Substitutions in a nanobody against a ComEA family DNA-binding protein

The target is a ComEA family DNA-binding protein from Actinomycetes, possibly a single domain of it.

Target sequence: RARPARPTTGPAAGAGGGAGGSRPGTVNINTANAAALDQLPGVGPVTAEKIIAWRTQHGKFTRVDQLREVDGIGAKSYERMKDSVTVG

Starting nanobody, numbered sequentially along the chain: QVQLQESGGGLVQAGGSLRLSCAASEHLSRFSVLGWFRQAPGKEREFVAAILVRLDITYYADSVKGRFTISRDNAKRTQYLQMSSLKPEDTAVYYCAAALSPEGVKEREAYDYWGQGTQVTVSS

Here is the predicted structure of the unmutated complex.
Amino acid sequence: RARPARPTTGPAAGAGGGAGGSRPGTVNINTANAAALDQLPGVGPVTAEKIIAWRTQHGKFTRVDQLREVDGIGAKSYERMKDSVTVG
Amino acid sequence: QVQLQESGGGLVQAGGSLRLSCAASEHLSRFSVLGWFRQAPGKEREFVAAILVRLDITYYADSVKGRFTISRDNAKRTQYLQMSSLKPEDTAVYYCAAALSPEGVKEREAYDYWGQGTQVTVSS
Repeated sequence: RARPARPTTGPAAGAGGGAGGSRPGTVNINTANAAALDQLPGVGPVTAEKIIAWRTQHGKFTRVDQLREVDGIGAKSYERMKDSVTVG
Repeated sequence: QVQLQESGGGLVQAGGSLRLSCAASEHLSRFSVLGWFRQAPGKEREFVAAILVRLDITYYADSVKGRFTISRDNAKRTQYLQMSSLKPEDTAVYYCAAALSPEGVKEREAYDYWGQGTQVTVSS
């Protein structure tokens, strides 16, 4: 059936942005929760947590290629996921 | 069912040290994040420190960085906040907390379980 519309709620409340980043086409790496990040190619639970830790330390991703700075995401992993992610 | 209990608070002179403990009723591996917050009279509860259980990565509020250290002992089901170079501004009720998810570790709303608080008073 048709996919639900993506929530466009306000900042970091979390509730409105639930599964929004985990669906068709792209995952927003600044707002996605660990479960949504875990769905990316080459990303498991540990790497998903490392992505979240990186944005916590740096504030946010400003470019998608900063994923390569995350421990556990190398060039091949990045190439597999770069078209599936956005910084928003 | 999850219970957290702080201990180790008290009165201390400026420049002194205290170590706070927080005993959990569950093994610490159940949680994604362990944290400490504090609340001074008339103010909002504010973030102090957190540790990611899986990754062992720590975060500190700017006001305490270099003076406070969060740690844990899995065998004792206890997290710690070592406070050094204490200032009168550090006077507050300190709360330990734990979260089941790793997002928003600096936000009190991300934490699922809270202790009852322990008073720390830093005198001049």

All structures and binding effects described here are computed predictions, not laboratory measurements.

Round 1. What does I57->Y/P102->H, spanning the binder's CDR2 and CDR3, do to binding? Result: The modelled interaction gets much weaker, and the starting design remains the parent. Binder I57 only grazes target A53, while P102 rests against target A34 and E49. The variant cannot be placed reliably on the target. Either larger ring might crowd the interface, but their effects cannot be separated.

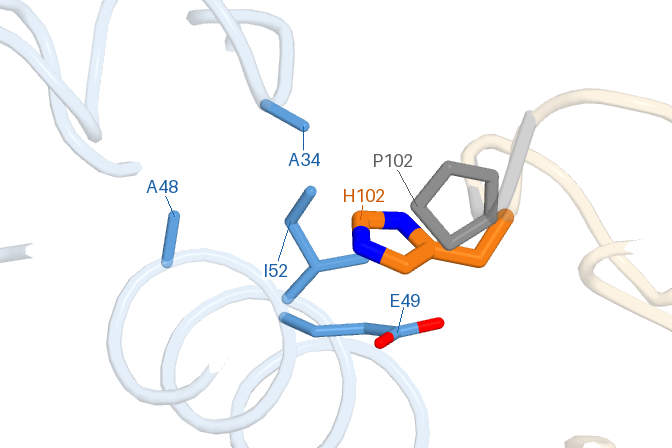
P102->H on the parent's pose near target A34, E49 and I52, with the old side chain gray, the new one orange and target residues blue. In every panel, a dashed line is a polar contact in that particular model; the text goes by what most predictions agree on, which may be fewer bonds.

Round 2. How does the binder fare with L52->N/L55->G in CDR2? Result: The pair is predicted to impair binding severely and is dropped. In the parent, L52 brushes target A53, and L55 lies against target E49 and K50. No dependable pose emerges afterwards. Glycine may leave the carbon stems of those charged side chains uncovered, though the asparagine could also contribute.

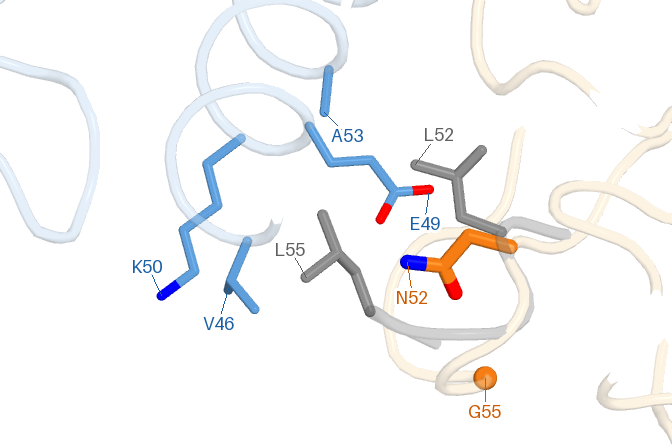
L52->N/L55->G on the parent's pose, beside target V46, E49, K50 and A53.

Round 3. What follows from L55->N/E103->S in the binder? Result: This is expected to reduce affinity greatly, so the parent stays. Binder E103 contacts target N33 and I52 and hydrogen bonds to the backbone of target A34. Serine has less reach, while asparagine puts a polar amide where leucine meets target E49 and K50. Either could explain why the variant has no clear placement.

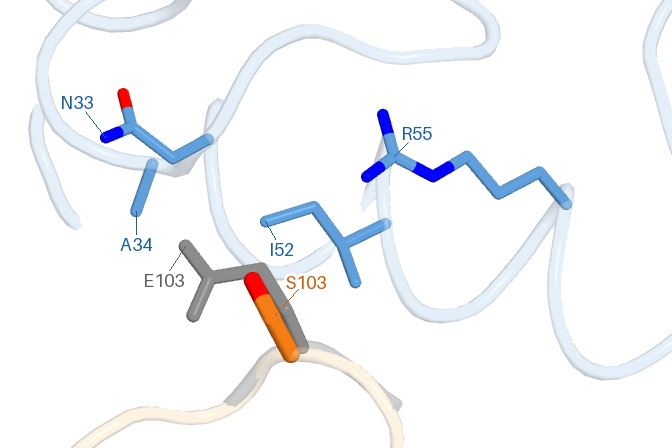
E103->S on the parent's pose, with target N33, A34, I52 and R55.

Round 4. Does L55->D/Y59->H in CDR2 help or hurt? Result: The modelled interaction becomes far weaker, and neither substitution is kept. No trustworthy pose is found. Aspartate would bring a negative charge beside target E49. Histidine may also fail to replace binder Y59, which touches target T56 and Q57 and hydrogen bonds to the backbone of target A53.

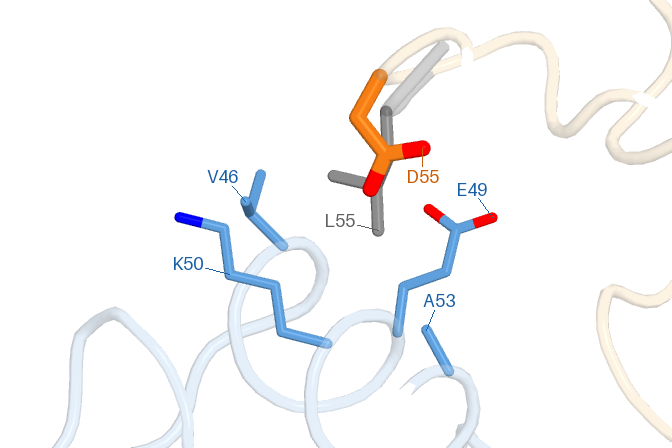
L55->D on the parent's pose, among target V46, E49, K50 and A53.

Round 5. What is the effect of E103->W in CDR3? Result: It is predicted to improve binding, and this variant becomes the parent. Tryptophan retains the contact with target N33, gives up those with I52 and A34, and forms a backbone hydrogen bond to target R55. Its broad ring may offer a better packing surface than glutamate. The binder also repositions: its S32 gains a hydrogen bond to target E49, and its L52 settles against target E49 and A53. Meanwhile, binder Y59 loses its hydrogen bond and P102 leaves target E49. The benefit may therefore come from the whole rearrangement.

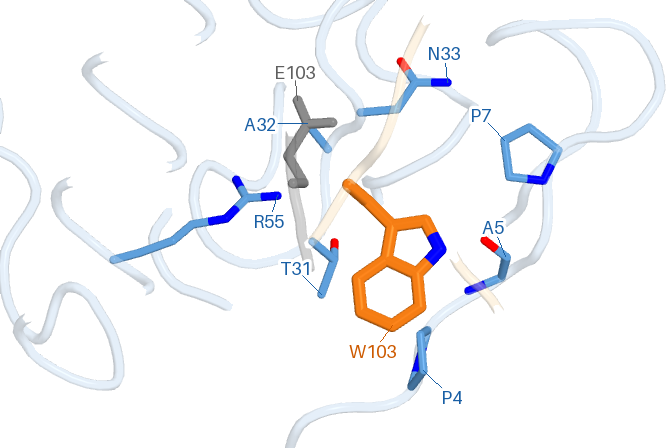
E103->W with the earlier binder laid onto the new pose, near target P4, N33 and R55.

Round 6. How does L55->V in CDR2 compare with the parent? Result: It is expected to enhance affinity and is carried forward. Both residues lie against target E49 and K50 and make a backbone hydrogen bond to E49, so the contacts alone do not explain the gain. The pose moves, suggesting that a shorter, still hydrophobic side chain lets the loop seat more comfortably.

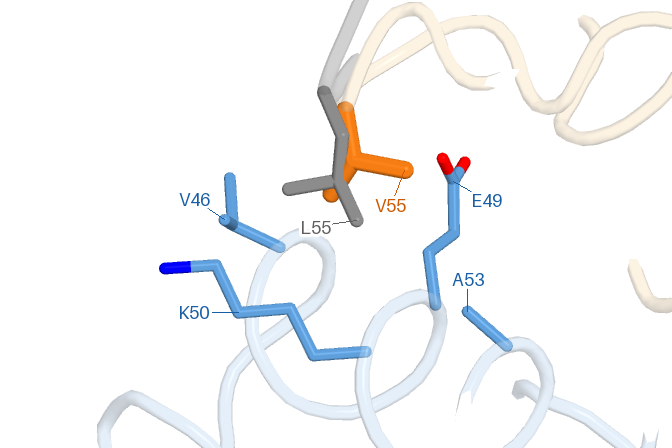
L55->V beside target V46, E49, K50 and A53.

Round 7. What happens with S32->I in the binder's CDR1? Result: The modelled interaction weakens sharply, and serine stays. Its hydroxyl hydrogen bonds to target E49, whereas the isoleucine variant has no reliable pose. Isoleucine's side chain cannot make that bond, but its branched, nonpolar bulk beside the glutamate may be the greater problem.

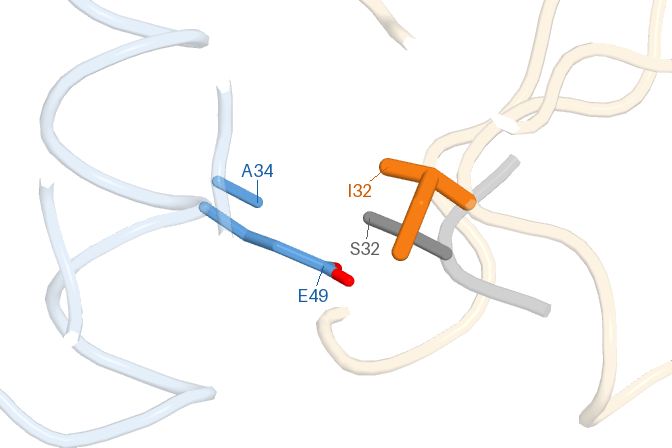
S32->I near target A34 and E49.

Round 8. What does L52->R in CDR2 bring? Result: It is predicted to impair binding heavily and is discarded. Binder L52 sits against target E49 and A53, and with arginine the complex is no longer modelled with confidence. Although E49 offers an opposite charge, a long, charged side chain probably fits poorly where leucine packs.

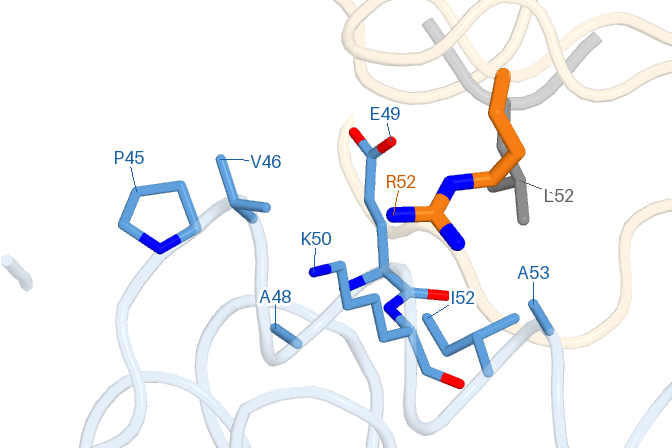
L52->R on the parent's pose, with target E49, K50, I52 and A53.

Round 9. How does the binder respond to V55->L/S101->G? Result: The pair is expected to reduce affinity greatly, leaving the parent in place. Leucine still meets target E49 and K50 but loses the backbone hydrogen bond. Binder S101 rests on target A35, whereas glycine only skims target N33. As the pose changes, binder L52 leaves target E49, and binder R54 loses its contact with target P45 and its backbone bond to E49. New contacts from binder V105 and K106 to target T56 apparently do not compensate.

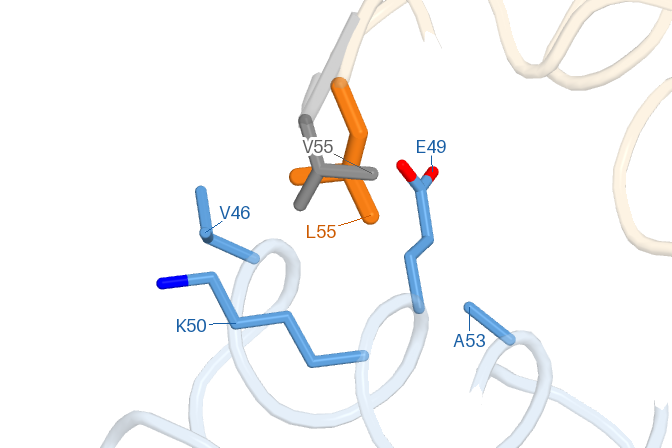
V55->L among target V46, E49, K50 and A53.

Round 10. What comes of P102->T/E109->I in CDR3? Result: The modelled interaction gets much weaker, and both are dropped. Binder P102 shares a backbone-to-backbone hydrogen bond with target A34, while binder E109 has no persistent target contact. The variant's placement is uncertain. Proline's rigidity may hold the loop in position for that bond, but an indirect effect of the isoleucine cannot be excluded.

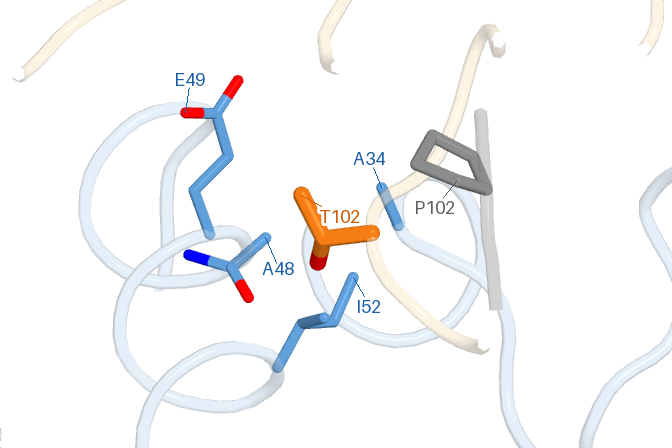
P102->T on the parent's pose, near target A34, A48, E49 and I52.

Round 11. Does S101->K in CDR3 alter binding? Result: It is predicted to impair binding severely, so the parent is retained. Serine lies against target A35, and the lysine variant yields no convincing pose. A flexible, positively charged side chain may be a poor partner for this small nonpolar spot.

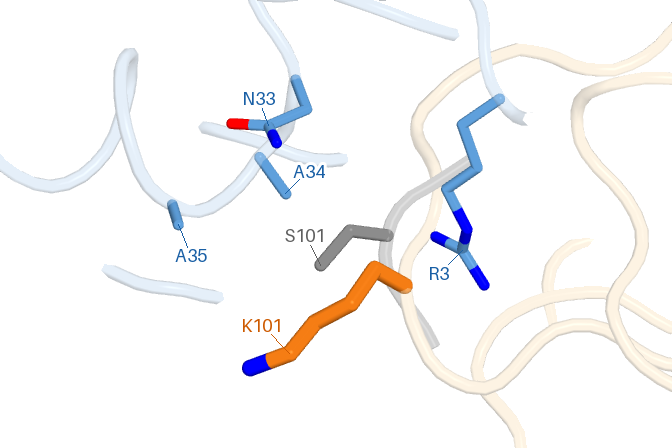
S101->K with target R3, N33, A34 and A35.

Round 12. What does the binder substitution S101->G do by itself? Result: It is expected to reduce affinity sharply and is not kept. Glycine removes the side chain that meets target A35 and may loosen CDR3, and no reliable pose remains. This half of round 9 is thus enough for a large predicted loss.

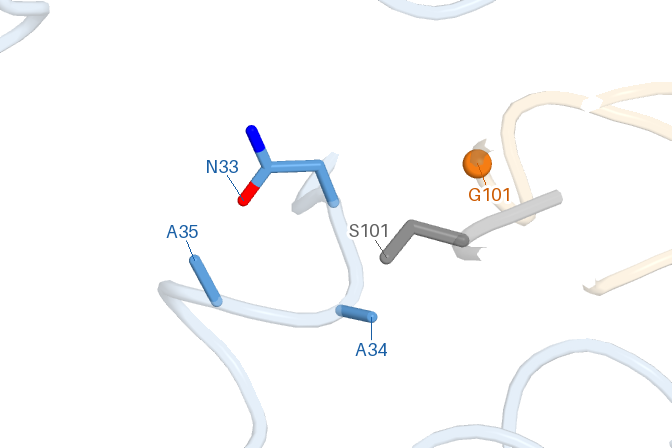
S101->G beside target N33, A34 and A35.

Round 13. How does L52->M in CDR2 fare? Result: The modelled interaction gets weaker, though less drastically than with arginine, and leucine stays. In a shifted pose, methionine keeps the contacts with target E49 and A53 and also reaches target I52. The added contact does not explain the loss, but leucine's branched, less flexible shape may simply fit better.

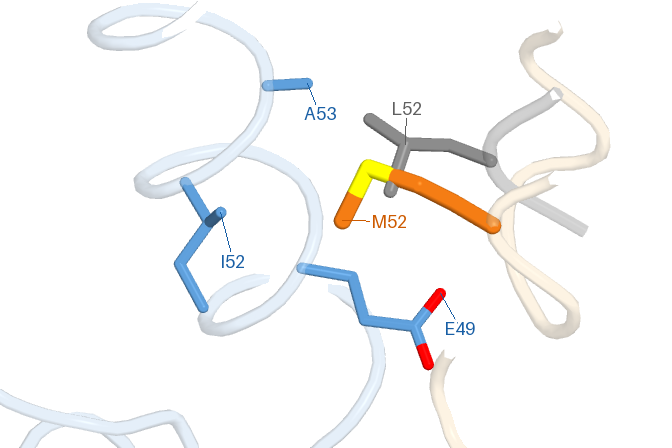
L52->M against target E49, I52 and A53.

Round 14. What is the effect of S32->G/R54->Q in CDR1 and CDR2? Result: The pair is predicted to improve binding, and both enter the parent. Glycine gives up serine's hydrogen bond and only grazes target E49. Glutamine loses arginine's salt bridge to E49 but preserves the backbone bond to it, along with packing against target P45, V46 and E49. The pose adjusts, perhaps because smaller residues allow a closer fit. Neither substitution can be credited alone, but the two lost side-chain bonds appear dispensable here.

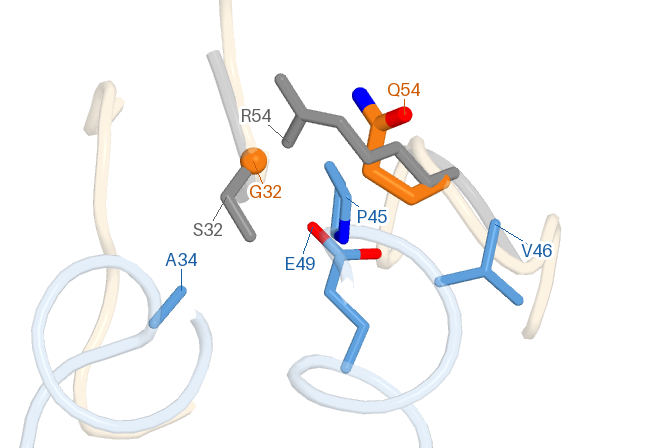
S32->G/R54->Q with target A34, P45, V46 and E49.

Round 15. What does V55->L do in this parent? Result: The modelled interaction becomes far weaker, so valine is retained. Valine contacts target V46, E49 and K50. Leucine keeps the latter two and the backbone bond to E49 but loses V46, and binder V53 loses its own backbone bond to E49. As in round 9, the longer side chain seems to disturb the neighbouring CDR2 backbone.

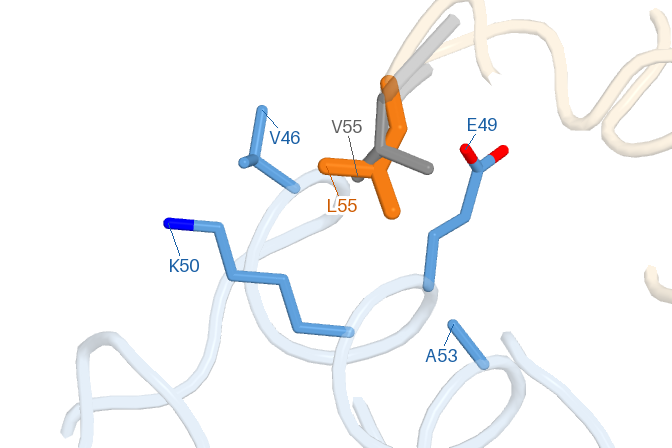
V55->L near target V46, E49, K50 and A53.

Round 16. How does S101->G behave now that the binder carries G32 and Q54? Result: It is again expected to reduce affinity greatly and is dropped. Serine still rests on target A35 in the parent, and the variant cannot be positioned with confidence. The intolerance of glycine therefore holds in both backgrounds.

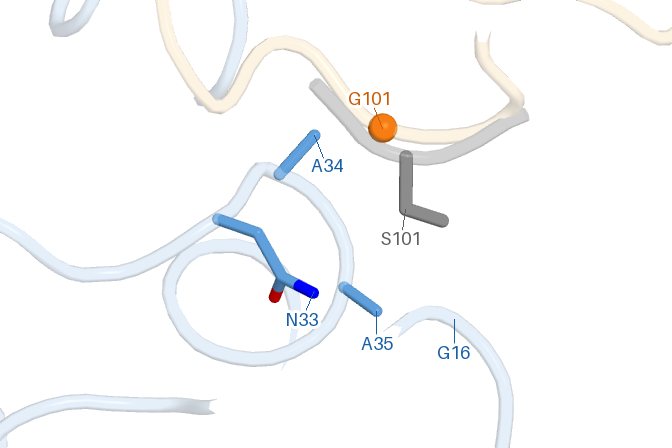
S101->G on the parent's pose, with target N33, A34 and A35.

Round 17. What follows from S101->T/V105->Q in CDR3? Result: The pair is predicted to impair binding heavily, and the parent stands. Binder S101 meets target A35 and binder V105 meets target T56, but the variant has no dependable pose. Threonine's branch could crowd the loop, or glutamine could spoil a compact nonpolar contact, and this round cannot distinguish the two.

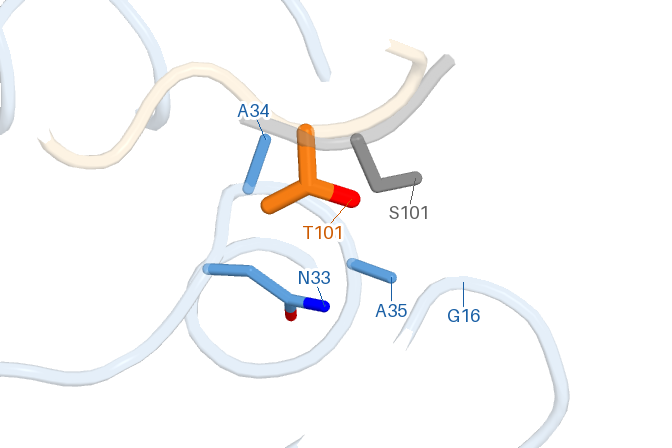
S101->T on the parent's pose, beside target N33, A34 and A35.

Round 18. What happens with S101->Y in CDR3? Result: Predicted binding is essentially unchanged, and serine is kept. Tyrosine lies against target A35 just as serine does. Size alone therefore cannot explain the earlier losses at this position, and preserving the A35 contact and the loop's shape may matter more.

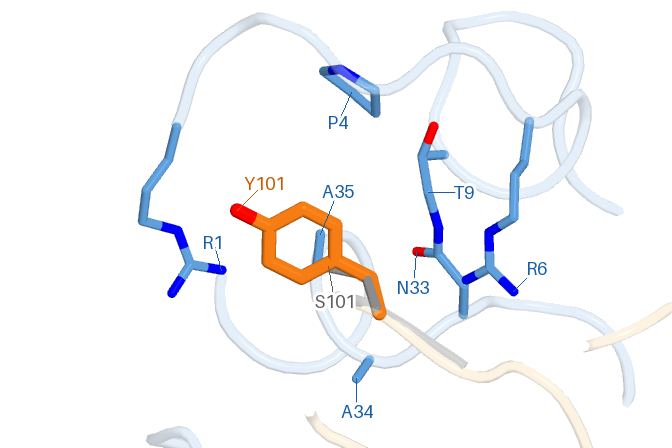
S101->Y with the earlier binder laid onto the new pose, near target P4, N33, A34 and A35.

The best design is the parent from round 14, carrying S32->G/R54->Q/L55->V/E103->W. Its interface is confidently modelled, and it is predicted to bind far better than the starting nanobody.

Final sequence: QVQLQESGGGLVQAGGSLRLSCAASEHLSRFGVLGWFRQAPGKEREFVAAILVQVDITYYADSVKGRFTISRDNAKRTQYLQMSSLKPEDTAVYYCAAALSPWGVKEREAYDYWGQGTQVTVSS

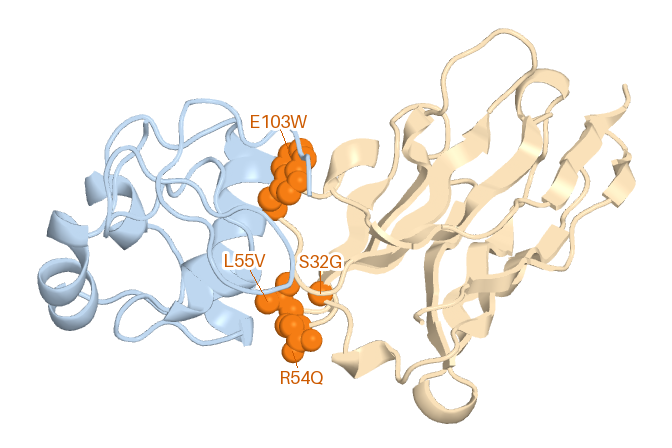
The whole final complex, with the target pale blue, the binder pale orange and side chains that differ from the start as orange spheres.

The predictions favor a CDR2 fitted closely around target E49, with backbone hydrogen bonds from binder V53, Q54 and V55. Binder position 52 does best with leucine against target E49, I52 and A53, and position 55 with compact, hydrophobic valine against target V46, E49 and K50. Glutamine at binder position 54, paired with glycine at 32, covers target P45 and V46 without needing a salt bridge.

In CDR3, they favor serine or tyrosine at 101 against target A35, and tryptophan at 103 against target P4 and N33, with its backbone bonded to target R55. Binder P102 bonds to the backbone of target A34, and binder Y59 and V105 meet target T56. These three seem worth keeping, although each is changed only alongside another substitution.

The predictions argue against isoleucine at binder position 32, arginine or methionine at 52, leucine at 55, and glycine or lysine at 101. Glycine and polar residues at 55 also look unfavorable, on the weaker evidence of paired substitutions. Overall, close fit and backbone hydrogen bonding appear to matter more on this surface than matching charges.